Target, a toxin from Asticcacaulis (possibly one domain of it): MATYSLTADADRDLTAIYFYTFDSFGENQADLYTNRMISAFELLAQMPFSGRKVAHIHSDTRSFPHESHVIYYEVVDSDVVIIRILHHAQDPLRQFK

Starting binder, a nanobody: EVQLVESGGGTVQPGGSLRLSCEVSGTNFILYAAGWDRQAPGKQRELVATIGMFGATSYADSVKGRFAISRDKDKNTVYLEMNNLKPEDTAVYYCDVEVLDPGSGTIEHSWGQGTQVTVSS

The predicted pose of the binder on its target:
């Protein structure tokens, strides 16, 4: 069964999203939004090549838009590694380094 | 505001295994991040393992492949499985957590009192 994992940076990205949503809209919305994001990770684990290659960031990195964010990930031995989760208005080149 | 209860320490022979537990209790908190530190006699406290809110793990180089951190969200409990223990793993192990108080919006850092792990023949 294909799996996913999060890097420390991706976990921190999702944590920041959770707290922003919690602060702005309450616990129920924070739970809903982050659960939908986790479902997107599960979908990527099932279909790892769904995202667009973004070679200008890194040769092995793919992007997958999801709601207000973009999921940046790699495929390693058929497993998905979530690298970053950035708001679609953020410059990924500034956030990766 | 929160209380941490560490358990699972003890004395084992080299090559042995132990499972540390850290139960976090209190009212109205969210367990933000968790980890384990250790301090050997005469040494500085060092970070051993961390686990993020969404399950990302990291480990000190000296324990990679031998230790595994995990958490049980339903019980607010953090575990450290320690395998193939070596004498250099002898230390007091501290549970290290960050918790959010949703009422105040503040994040607080707490440590436990520590549990002794001794690896000797």
């Amino acid at each position: 069964m294909a799996t996913y994992s999060l890097t420390a940076d991706a976990d921190r990205d999702l944590t920041a999203i959770y707290f922003y949503t919690f602060d702005s809209f309450g616990e129920n919305q924070a739970d809903l939004y982050t659960n939908r994001m986790i479902s997107a990770f599960e979908l990527l684990a099932q279909m790892p090549f769904s995202g667009r290659k973004v070679a200008h960031i890194h040769s092995d990195t793919r992007s997958f838009p999801h709601e207000s964010h973009v999921i940046y990930y790699e495929v390693v031995d058929s497993d998905v590694v979530i690298i970053r989760i950035l708001h679609h208005a953020q410059d990924p080149l500034r956030q990766f380094k | 505001e929160v209380q941490l209860v560490e358990s699972g320490g003890g004395t084992v022979q080299p090559g042995g295994s132990l499972r540390l537990s850290c139960e976090v209790s209190g009212t109205n908190f969210i367990l933000y991040a968790a980890g384990w530190d250790r301090q050997a006699p005469g040494k500085q406290r060092e970070l051993v393992a961390t686990i993020g809110m969404f399950g990302a793990t990291s480990y000190a180089d000296s324990v990679k492949g031998r230790f595994a951190i995990s958490r049980d969200k339903d019980k607010n409990t953090v575990y450290l499985e320690m395998n193939n223990l070596k004498p250099e793993d002898t230390a007091v192990y501290y549970c290290d957590v960050e918790v959010l108080d949703p009422g105040s919006g503040t994040i607080e850092h707490s440590w436990g009192q520590g549990t002794q792990v001794t690896v000797s023949s």

Residues are numbered sequentially along each chain, not by an antibody scheme. The site is mostly helical, running from target A8 to D23 and taking in L6, T7, T34 and I38. The binder's CDR2 loop lies around target D11, while CDR1 and CDR3 lie near F19 and F22. All structures and binding outcomes here are computed, not measured. Each mutant is built on, and compared with, the best design so far, called the incumbent.

Problem: Binder F54 in CDR2 rests against target L14, T15, Y18, T34 and I38, and its backbone hydrogen-bonds to D11. What does F54L do?

Solution: Predicted affinity decreases sharply, and the mutant cannot be placed reliably on the target. Leucine is hydrophobic too, but probably cannot fill the space as a broad, flat ring does.

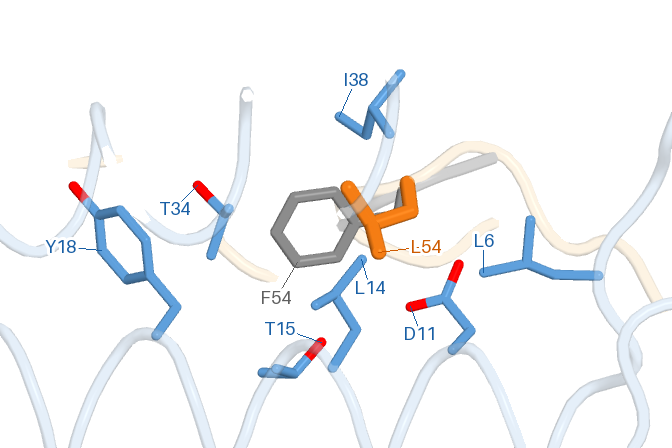
F54L overlaid on the earlier pose near target D11, L14, Y18 and I38, with the old side chain gray, the new one orange and target residues blue. The close-ups each come from a single predicted structure, whose polar contacts are dashed; the text follows the consensus of the predictions, so the two can differ.

Problem: Binder G52 in CDR2 only grazes target D11. How does G52S fare?

Solution: It is predicted to bind far worse, with no dependable pose. Even a small side chain may crowd the loop or disturb a backbone shape that glycine allows.

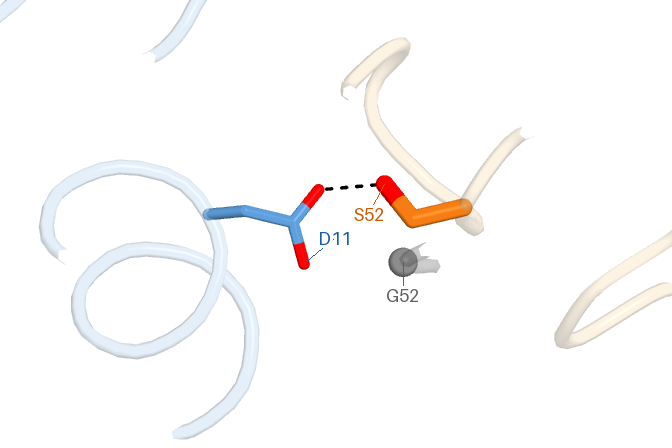
G52S beside target D11.

Problem: Binder L100 in CDR3 lies against target F19. What follows from L100R?

Solution: Predicted affinity increases, and this mutant becomes the incumbent. Arginine keeps the F19 contact and adds a salt bridge to target D23. Its long stem and charged tip seem to suit an aromatic ring with an acid nearby.

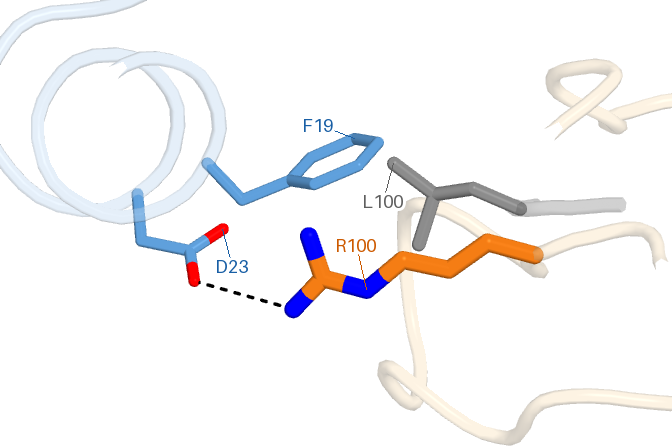
L100R with target F19 and D23.

Problem: Binder G55 in CDR2 hydrogen-bonds to target D11 through its backbone. Does G55A matter?

Solution: The edit is predicted to be neutral and is not kept. The hydrogen bond persists, and the added methyl finds no new contact.

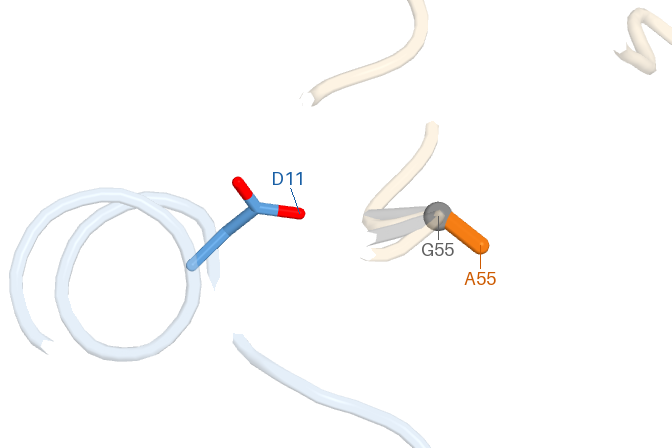
G55A beside target D11.

Problem: Binder G52 skims target D11, and F54 sits among L14, T15, Y18, T34 and I38. What about G52Q/F54W?

Solution: The predicted loss is large, and no convincing pose emerges. Both edits add bulk, so crowding is plausible, but their effects cannot be separated.

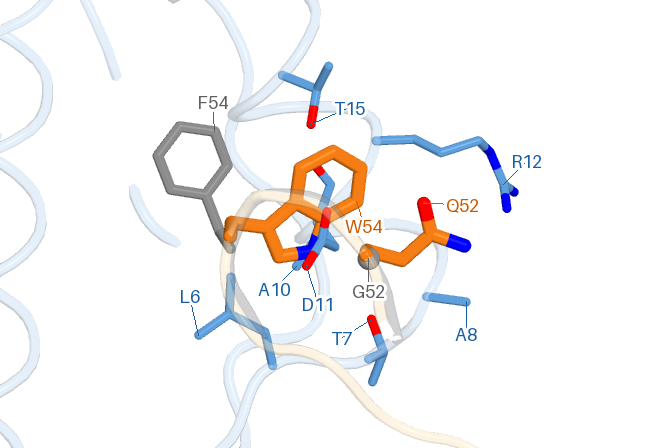
G52Q/F54W overlaid on the earlier pose near target L6, D11 and T15.

Problem: Binder A56 in CDR2 touches target L6 and D11 and makes a backbone hydrogen bond to D11, while F54 occupies its largely hydrophobic patch. How does F54L/A56M compare?

Solution: It is expected to hurt badly, leaving the binding pose uncertain. F54L did that alone on the starting design, so this says little about methionine at 56.

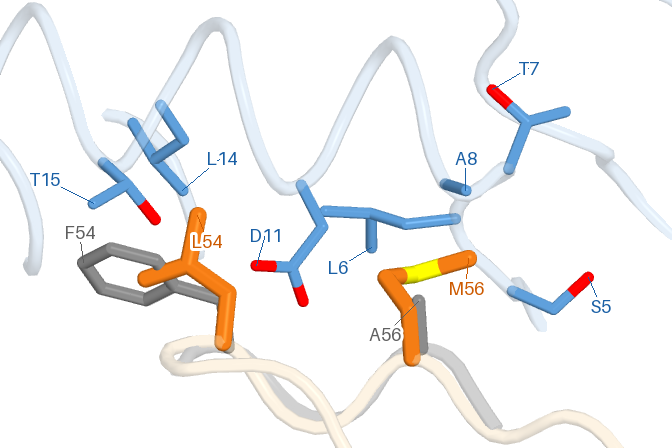
F54L/A56M overlaid on the earlier pose near target L6, D11 and L14.

Problem: Binder S58 in CDR2 has no consistent target contact, and P102 in CDR3 leans on target F22. What is the effect of S58T/P102L?

Solution: The pair is predicted to be beneficial, and both edits join the incumbent. T58 brushes target A8, L102 keeps the F22 contact, and binder F54 now also presses on D11. Leucine may cover the F22 ring better, but neither edit is tested alone.

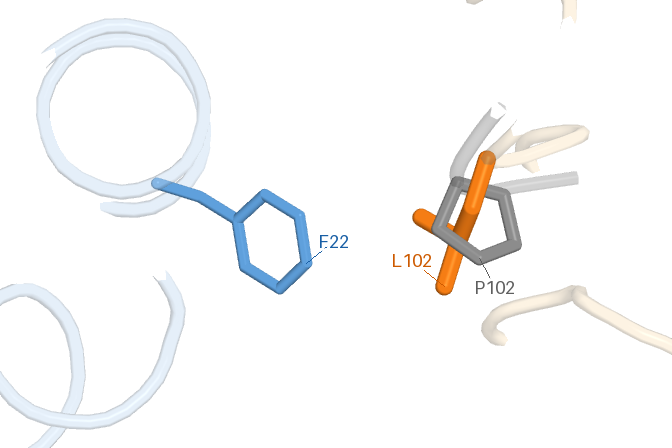
P102L beside target F22.

Problem: Binder R100 contacts target F19 and pairs with D23. With T58 and L102 in place, what does R100L do?

Solution: Predicted affinity drops steeply. Leucine still touches F19, but the salt bridge is gone, probably the main cost. Binder I30 and M53 also lose their F19 contacts, while F54 gains one with target I38.

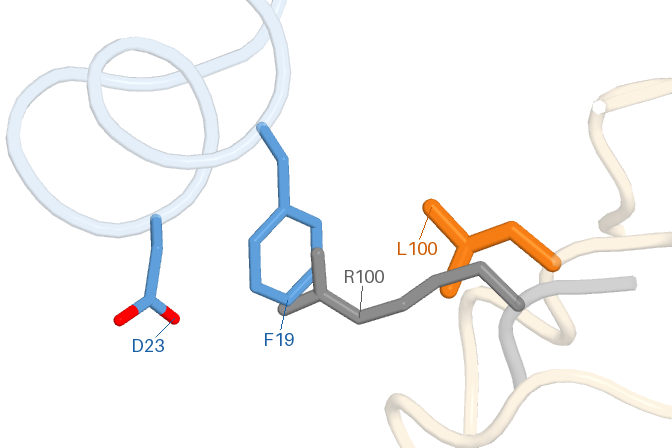
R100L with target F19 and D23.

Problem: Binder G52 barely reaches target D11, while F54 now contacts D11, L14, T15, Y18 and T34. Where does G52P/F54L land?

Solution: It is predicted to bind much worse, and its placement is unreliable. Proline could distort the loop, but F54L may be enough to explain the result.

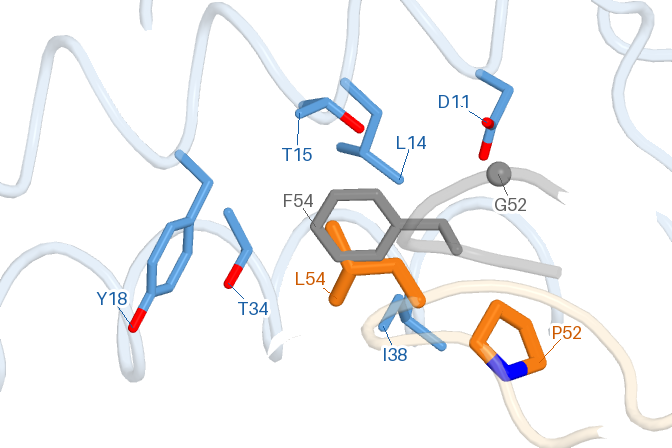
G52P/F54L near target D11, L14, T15 and Y18.

Problem: Binder F54 has those same five neighbors and its backbone bond to target D11. What happens with F54Y?

Solution: Predicted affinity is essentially unchanged, and the incumbent stays. Tyrosine keeps the bond and the D11, L14 and T15 contacts, trading Y18 and T34 for I38. The shared six-membered ring appears to be what counts.

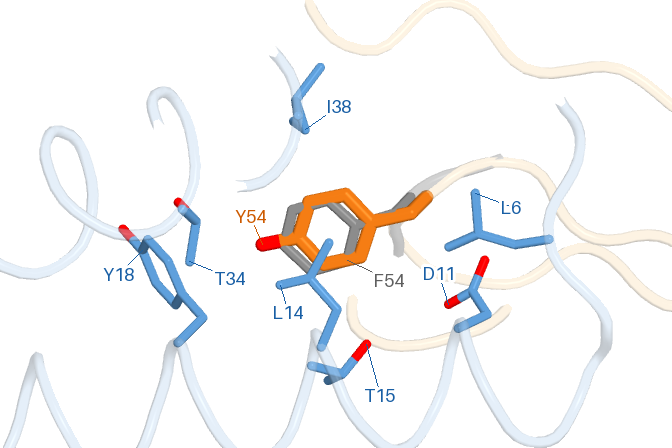
F54Y among target D11, L14, T15, Y18, T34 and I38.

Problem: Binder F54 lies by both the acidic D11 and the nonpolar L14 of the target. How does F54R do?

Solution: A large predicted loss follows, without a credible pose. Arginine probably gives up the ring's fit while forcing a charge into mostly hydrophobic surroundings.

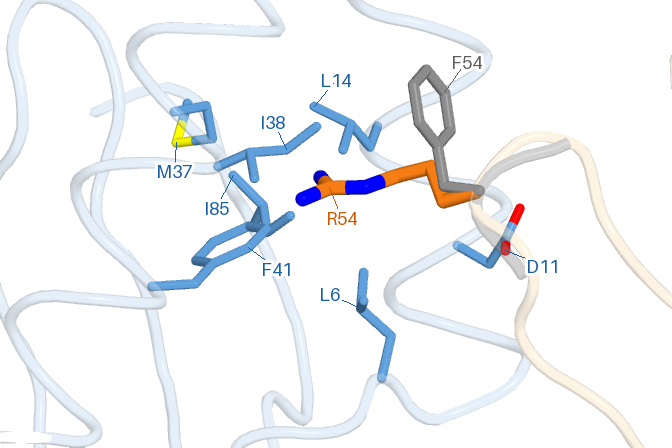
F54R overlaid on the earlier pose near target D11, L14 and I38.

Problem: Binder F54 nestles by target L14 and T15, and R100 spans F19 and D23. What comes of F54Y/R100T?

Solution: The combination is predicted to be strongly deleterious. Y54 makes the same contacts as before, and T100 touches F19 without a salt bridge. Since F54Y alone is neutral in the predictions, R100T is the likely cause.

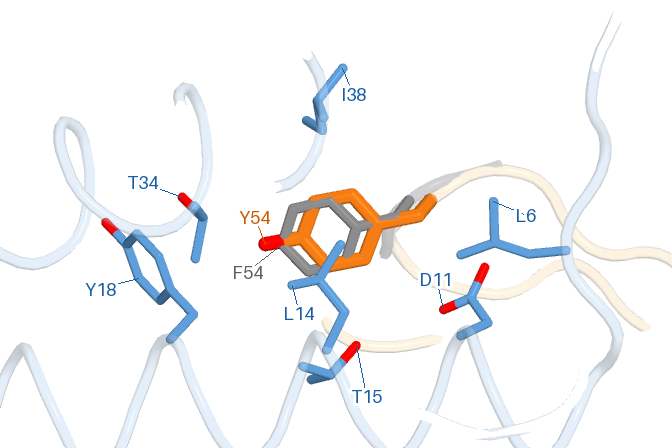
F54Y among target D11, L14, T15 and I38.

Problem: Binder R100 meets target F19 and is charge-paired with D23. What does R100M change?

Solution: Predicted affinity decreases, though less than with leucine. Methionine holds F19 but loses the salt bridge, and binder F54 picks up target I38. A flexible, unbranched chain may partly mimic arginine's stem.

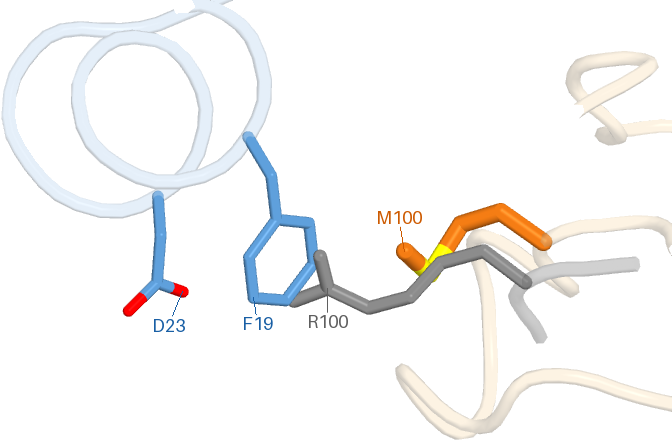
R100M with target F19 and D23.

Problem: Starting again from binder R100 and its two target partners, F19 and D23, how does R100I fare?

Solution: It is predicted to bind far worse. Isoleucine contacts F19 but offers D23 nothing, again suggesting that hydrophobic contact cannot replace the charge pair.

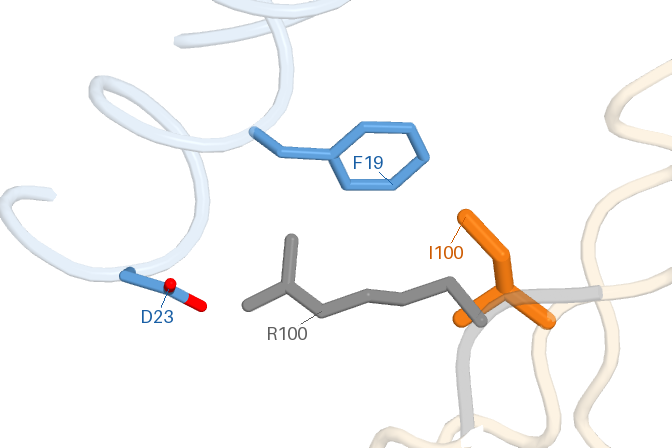
R100I with target F19 and D23.

Problem: Binder A33 in CDR1 makes no lasting contact with the target. What does A33L do?

Solution: It brings a predicted gain and is carried forward. L33 makes no lasting contact either, though binder F54 gains target I38 and M53 loses F19. The contacts do not explain the gain; leucine may support the loops from within the nanobody.

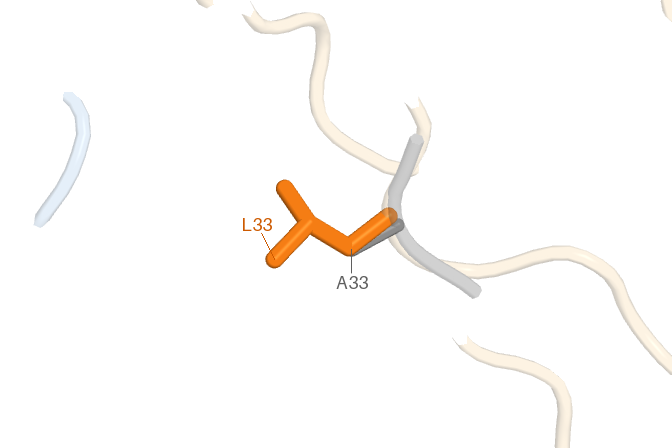
A33L, with no target residue close enough to draw.

Problem: Binder M53 in CDR2 rests on target T15 and Y18, with a backbone hydrogen bond to D11. What about M53K?

Solution: The edit is expected to hurt and is dropped. Lysine keeps the bond and Y18 but loses T15, although binder I30 gains target F22 and F54 gains Y18. With no salt bridge formed, a charge probably suits this spot less well than methionine.

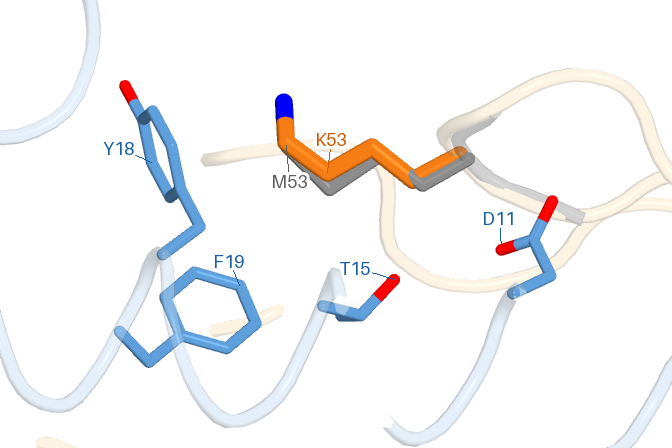
M53K near target D11, T15, Y18 and F19.

The best design overall carries A33L/S58T/L100R/P102L. It is predicted to bind far better than the start, and its interface is modelled with confidence.

Final sequence: EVQLVESGGGTVQPGGSLRLSCEVSGTNFILYLAGWDRQAPGKQRELVATIGMFGATTYADSVKGRFAISRDKDKNTVYLEMNNLKPEDTAVYYCDVEVRDLGSGTIEHSWGQGTQVTVSS

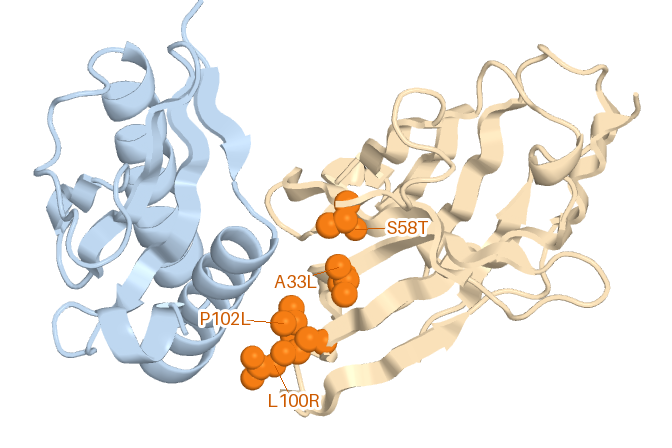
The final complex, with the target pale blue, the binder pale orange and side chains that differ from the start as orange spheres.

The predictions favor a binder whose CDR2 backbone, from 53 to 56, hydrogen-bonds to target D11, with glycine at 52 and glycine or alanine at 55. Position 54 does best with phenylalanine or tyrosine against target L14, T15 and I38. Methionine at 53 covers T15 and Y18, and A56 sits by L6.

Farther along the site, binder I30 and Y32 cover target T15, Y18 and F19, and the predictions favor arginine at 100, lying on F19 and pairing with D23. They also favor leucine at 102 against F22, tested only together with threonine at 58, and leucine at 33, off the contact surface. They weigh against a side chain at 52, lysine at 53, leucine or arginine at 54, and uncharged replacements at 100.